Substitutions in an antibody Fv modelled against Pli1

A loop histidine, just ahead of a short helix that begins with consecutive prolines, marked the site on the target, the Schizosaccharomyces pombe E3 SUMO-protein ligase Pli1. All structures and effects reported here were computed predictions, plausible but never checked by experiment.

Target sequence: YSRPFAPVVHSRIRFRKSPFYDILEQFNAPFVVPACVGTRNTISFSFHVTPPALSKLLNDPKQYRVYLFSTPSETIGFGNCLMEFPTPQMELRINNQVAHANYRRLKGKPGTTNPADITDLVSKYAGPPGNNVVIYYMNSTKSYSVVVCFVKVY

Starting Fv: VH: EVQLVESGGGLVQPGGSLRLSCAASGFTFSDYYMHWVRQAPGKGLEWVAYITPYSGYTRYADSVKGRFTISADTSKNTAYLQMNSLRAEDTAVYYCARWSYNAFDIWGQGTLVTVSS VL: DIQMTQSPSSLSASVGDRVTITCRASQSISSYVAWYQQKPGKAPKLLIYKASSLQSGVPSRFSGSRSGTDFTLTISSLQPEDFATYYCQQYDNLPYTFGQGTKVEIK

This is the structural model for those sequences.
């Protein structure tokens, strides 16, 4: 049994606050998307929507959403993480359906990338079985940590 | 005719182990979060754990983490609660319950677990 | 964890009485509250979900309401079969938590 003290393994990512949503719950441990230069990579993980989050998605779908977030892995221990996808040369699939998101930073500025709203792809899989995330990507010069979060939108 | 039937309760010494079963019938078992809720004699209700029967995602109350394991066998429409390192405060009637997205709408009749020397 | 403080712990009432039971949540939980009835030796039975929605098959004399963090179960005209213990439950977040119960006894 290896039990590092809790802060060494970051189980949560603390993103910079947004006026447009509050992050209420993180569904998965940060999933690492490794750097990949000059080649293509495919990587996948799964998550499930917790029972209280599912209740809210079913009852108040305009107010509650499921967002996918990404940030450079090197930054997750410091708080106020900025939303950033690994590369504009990527495709995100949720339960075998393509998610529509803008992967590019606006004018190259950090923190100008929106998380992907995947709610309509997830809400069809609420309950058993879990939800599958597949990321196809190339030309990522850094490792990124990816989480799916339950959010309240304003 | 939706039904949940618990079994496996009994008398056990502190530090002992016991496995509870919850047999489901009359509904599609894999469509629901299945929960265990317990009630100590003369006390209120305490949520214990849930499982997604097909995919196997679980969560536990802090009071049972590391000691209890919830599992499911979808081929038998049965959920299980493996209880290890039992303590006197684990003495309770254990209910399995179906979560219907806004409530526990179906409960079993419960099975009594008594932890006593 | 979200605490549900239920009151009263017991009450005595006669058939035909209006009975009101209150739960207070320790924080804002919107309408994510359910109410259950439990008779001795039996499992809980769902009455109300989403604070005020009546479960199918439950008599219309049962109703629920919300005011801020206060949730109320009302029995408009108590019947002999309503003598039981009542629990509120929040489902805004895990762990799910219940009030301590209100025992309704015959006077």

Binder residues are prefixed HC (heavy chain) or LC (light chain), and unprefixed residues are the target's. Numbering is sequential along each chain, without an antibody scheme. Initially, the HC met His48, Glu25 and the Pro129 loop, while both chains touched the helix from Pro51 to Asn59. Each mutant was made from, and compared with, the incumbent, the best design so far.

(1) HC p.Tyr54Ile/LC p.Tyr32Ala removed an HC ring that rested on Pro129 and an LC ring that lay against Lys56 and hydrogen-bonded to Asp60. The pair was predicted to be strongly deleterious and was discarded. The Fv could no longer be placed reliably. Lost aromatic packing was a plausible cause, but neither substitution was tested alone.

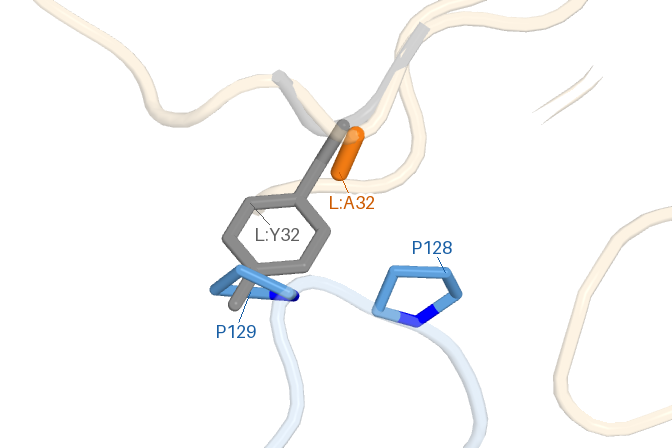
LC p.Tyr32Ala with target Pro128 and Pro129, the old binder overlaid on the new pose (old side chain gray, new orange, target residues blue). Here and below, any dashes link polar atoms that lie close in one sampled model; the text follows the consensus of the predictions, so the two can differ.

(2) HC p.Met34Ile/LC p.Asn93Asp replaced a methionine with no steady target contact and an asparagine that grazed Pro52. This was a better predicted binder and became the incumbent. HC Ile34 stayed off the target, LC Asp93 still only grazed Pro52, and LC Tyr96 gained packing against Pro51. The benefit may have been indirect and could not be assigned to either substitution.

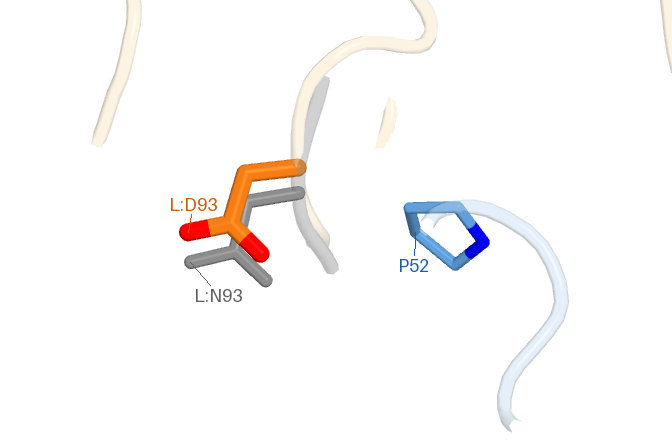
LC p.Asn93Asp with target Pro52.

(3) HC p.Tyr57Leu/LC p.Leu94Lys changed a tyrosine lying against Phe47 and His48 and a leucine against Pro52. By the model, this mutant was far less likely to bind, and it was dropped. No dependable arrangement of the complex emerged. Leucine lacks a flat aromatic face and lysine would put charge beside a nonpolar proline, so either could have been responsible.

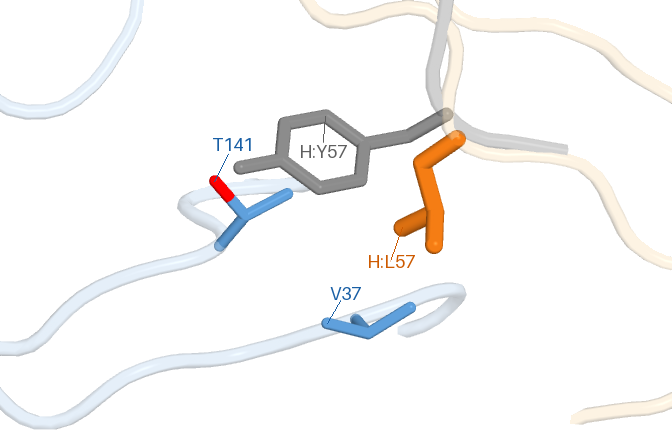
HC p.Tyr57Leu with target Val37 and Thr141, the old binder overlaid on the new pose.

(4) LC p.Ser28Asp/p.Ser31Asn altered two CDR-L1 serines, neither in steady contact with the target. The change was predicted to be neutral, and the incumbent stood. The new residues made no lasting contact either. Elsewhere, HC Tyr101 reached Tyr125 and LC Tyr32 reached Ser55 and Asn59, while LC Lys50 lost its salt bridge to Asp60, shifts that may have cancelled out.

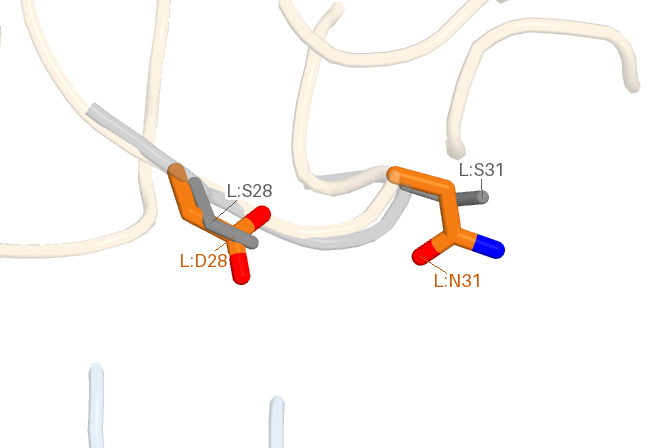
LC p.Ser28Asp/p.Ser31Asn, with no target residue near enough to draw.

(5) HC p.Ser100Asn enlarged a CDR-H3 residue that had no regular target partner. It was predicted to be harmless but was not retained. The asparagine also found no partner, which probably explained the indifference, although LC Tyr32 picked up contact with Ser55.

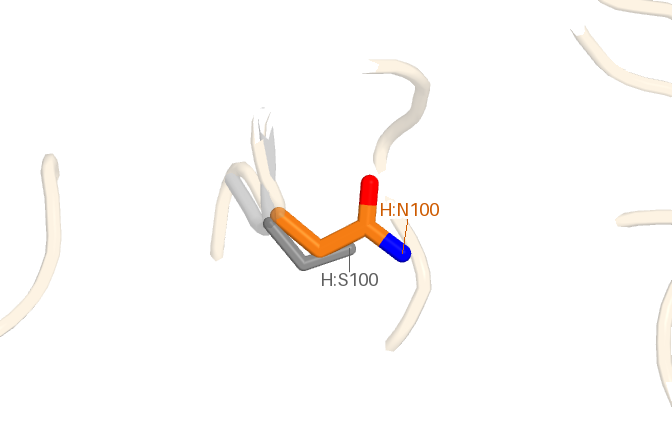
HC p.Ser100Asn, with no target residue near enough to draw.

(6) HC p.Thr52Ser/LC p.Ser28Asp/LC p.Lys50Arg replaced a threonine touching Pro128, a serine without steady contact, and a lysine that lay along Asn59 and paired with Asp60. The modelled interaction got slightly stronger, and all three were carried forward. LC Arg50 hydrogen-bonded to Asn59 in place of the salt bridge, HC Ser52 brushed His48 and Ala126, and LC Asp28 remained free. HC Tyr54 gained Gly130 packing and a hydrogen bond to the Pro129 backbone, and HC Ser55 bonded to His48, while HC Tyr57 left Phe47 and LC Tyr96 left Pro51. A resettled CDR-H2 may have helped, but no single cause was established.

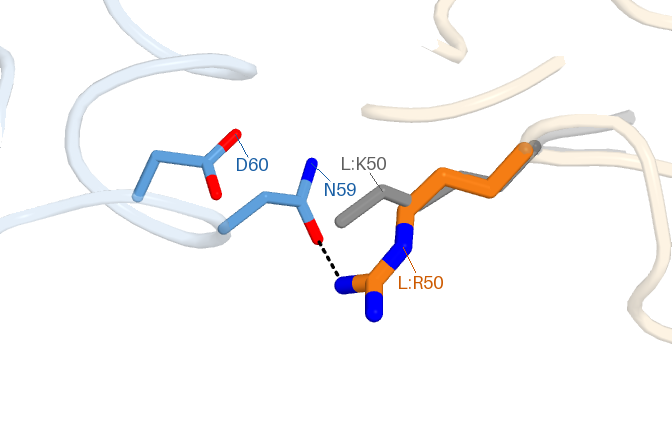
LC p.Lys50Arg with target Asn59 and Asp60.

(7) LC p.Arg50Lys reverted the arginine that touched and hydrogen-bonded to Asn59. Predicted binding was essentially unchanged, so arginine stayed. Lysine kept the Asn59 packing and traded the hydrogen bond for the Asp60 salt bridge, while HC Tyr101 reached Tyr125. Either long, basic side chain apparently suited this polar end of the helix.

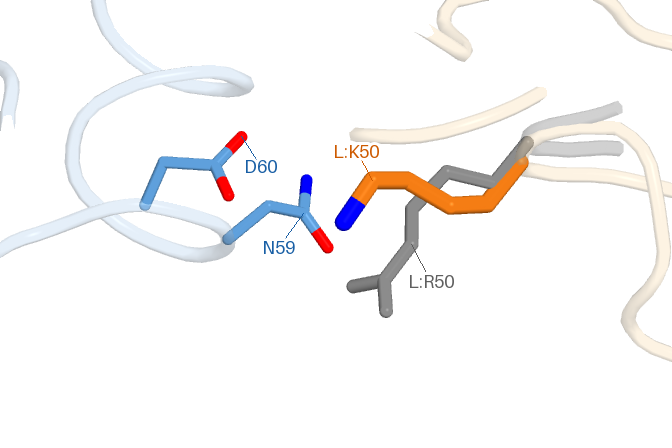
LC p.Arg50Lys with target Asn59 and Asp60.

(8) HC p.Tyr50Leu/p.Tyr101Gln removed two tyrosines. The first hydrogen-bonded to His48 and rested on Pro51; the second covered Leu54 and Leu58 and bonded through its backbone to Ser55. The mutant was a much poorer predicted binder and was rejected. Its placement was too uncertain to assign contacts. Leucine cannot replace a hydroxyl hydrogen bond, and polar glutamine is a poor match for leucines, so either or both may have mattered.

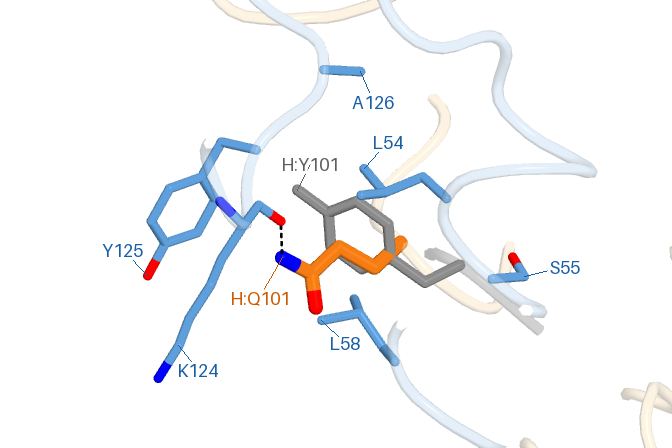
HC p.Tyr101Gln with target Leu54, Ser55, Leu58 and Lys124 to Ala126.

(9) HC p.Ser55Thr/LC p.Ser31Asn changed a serine hydrogen-bonded to His48 and another lacking steady contact. The pair was predicted to be neutral and was not kept. HC Thr55 preserved the bond, presumably because it retained a hydroxyl, and LC Asn31 skimmed Asp60. New HC contacts with Pro4 and Pro7 came with the loss of LC Tyr32 packing against Asn59.

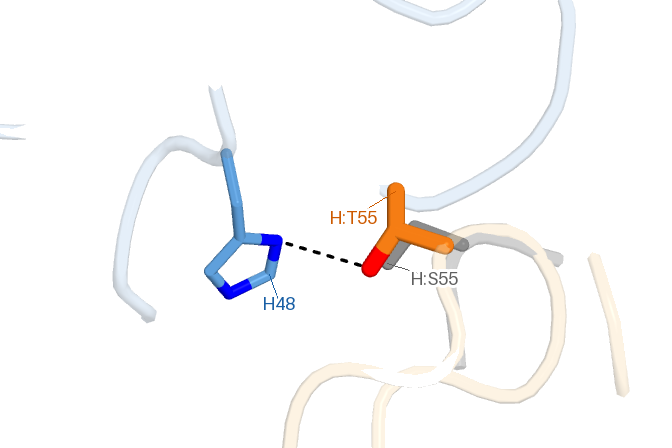
HC p.Ser55Thr with target His48.

(10) HC p.Ser55Thr/LC p.Ser30Asn altered the same His48 partner along with a different noncontacting CDR-L1 serine. The combination was predicted to be beneficial and became the incumbent. HC Thr55 held the His48 bond, and LC Asn30 lightly touched Asp60, Gln63 and Tyr64. Comparison with mutant 9 suggested that the longer reach of LC Asn30 contributed, though such faint contacts were a thin explanation.

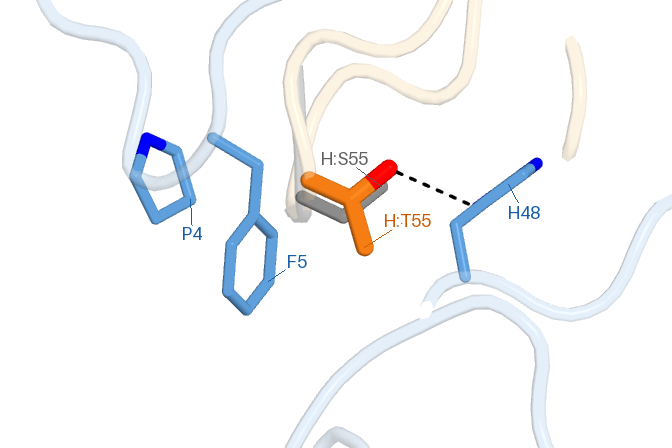
HC p.Ser55Thr with target Pro4, Phe5 and His48.

(11) HC p.Ser52Thr/HC p.Thr55Ser/LC p.Ser31Asn replaced a serine brushing His48 and Ala126, the threonine bonded to His48, and a serine with no steady partner. The modelled interaction got slightly weaker, leaving the incumbent in place. HC Thr52 kept the light contacts, but neither HC Ser55 nor LC Asn31 engaged the target steadily. HC Tyr54 lost its Pro129 hydrogen bond and Gly130 packing. This loosening of CDR-H2 perhaps outweighed new bonding and packing between HC Asp31 and Tyr125.

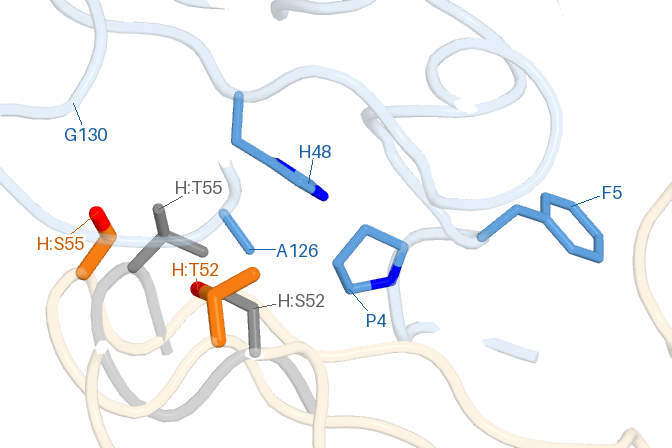
HC p.Ser52Thr/p.Thr55Ser with target Pro4, Phe5, His48, Ala126 and Gly130.

(12) LC p.Ser31Asn changed the noncontacting serine alone. The mutant was about as likely to bind, by the model, and was not adopted. The asparagine stayed unengaged, consistent with a peripheral position. HC contacts appeared at Tyr1, Pro4 and Phe5, and LC Tyr32 left Asn59, with no evident net effect.

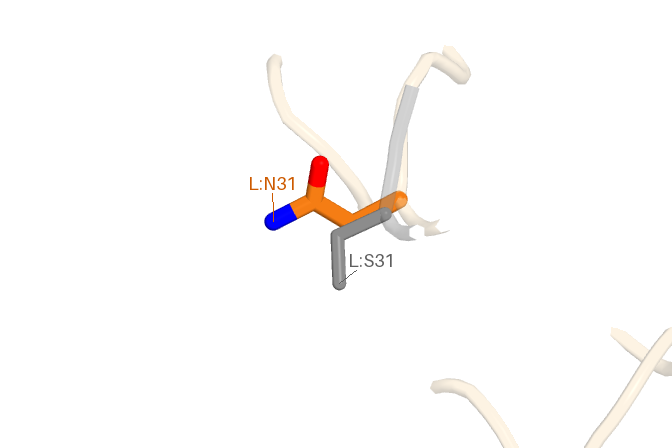
LC p.Ser31Asn, with no target residue near enough to draw.

(13) HC p.Tyr54Val/p.Tyr101Val shortened two aromatic residues. The first spanned Gly127 to Gly130 and bonded to the Pro129 backbone; the second covered Leu54 and Leu58 and bonded to Ser55 and the Ala126 backbone. The change was predicted to be harmless, though the incumbent kept its tyrosines. HC Val54 still touched Pro129, and HC Val101 retained Leu58 packing and its backbone bond to Ser55. HC Thr55 lost its His48 bond, but HC Tyr33 spread onto Gly127 and Pro128 and HC Tyr50 onto His48, possibly compensating. Tolerance of valine at HC 54 made LC p.Tyr32Ala the likelier culprit in mutant 1.

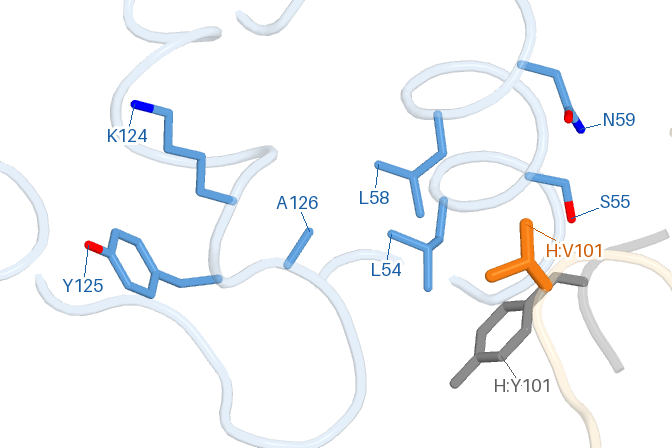
HC p.Tyr101Val with target Leu54, Ser55, Leu58, Asn59 and Lys124 to Ala126.

(14) HC p.Ser52Thr/LC p.Ser31Asn replaced the serine grazing His48 and Ala126 and the unengaged LC serine. The modelled interaction stayed about the same, as did the choice of incumbent. HC Thr52 sat more firmly against His48 and Ala126, and LC Asn31 remained free. Mutant 11 differed only by HC p.Thr55Ser, suggesting a slight preference for HC Thr55 in this background.

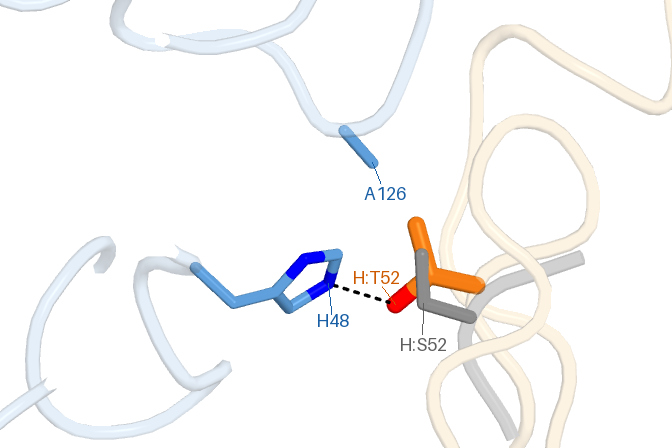
HC p.Ser52Thr with target His48 and Ala126.

The best design was mutant 10, a far better predicted binder than the start, with a confidently modelled interface. It carried HC p.Met34Ile/p.Thr52Ser/p.Ser55Thr and LC p.Ser28Asp/p.Ser30Asn/p.Lys50Arg/p.Asn93Asp.

Final Fv: VH: EVQLVESGGGLVQPGGSLRLSCAASGFTFSDYYIHWVRQAPGKGLEWVAYISPYTGYTRYADSVKGRFTISADTSKNTAYLQMNSLRAEDTAVYYCARWSYNAFDIWGQGTLVTVSS VL: DIQMTQSPSSLSASVGDRVTITCRASQDINSYVAWYQQKPGKAPKLLIYRASSLQSGVPSRFSGSRSGTDFTLTISSLQPEDFATYYCQQYDDLPYTFGQGTKVEIK

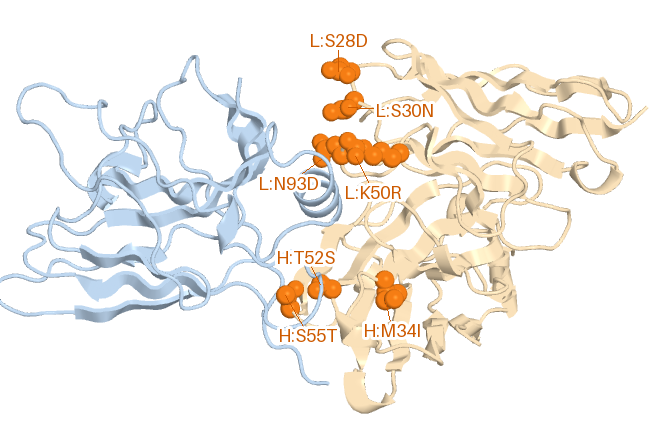
The final complex, with the target pale blue, the binder pale orange and side chains differing from the start as orange spheres.

Overall, the predictions favored aromatic and hydroxyl groups around His48 and Pro51, supplied by HC Tyr33, HC Tyr50, HC Thr55 and HC Tyr57, and nonpolar cover for Pro52 from LC Leu94 and LC Tyr96. The polar end of the helix was matched by LC Tyr32 and by arginine or lysine at LC 50. Salt bridges joined LC Asp92 to Lys56 and HC Arg59 to Glu25, although these binder residues, like HC Tyr33 and LC Tyr96, were never varied. The Pro129 loop and the Leu58 patch accepted either tyrosine or valine at HC 54 and HC 101.

Predicted gains came from modest substitutions around this core. The model disfavored HC Ile54 with LC Ala32, HC Leu57 with LC Lys94, and HC Leu50 with HC Gln101. Although tested only as pairs, these argued against removing the rings beside His48 and Lys56, or placing charged or strongly polar side chains against Pro52 and the helix leucines.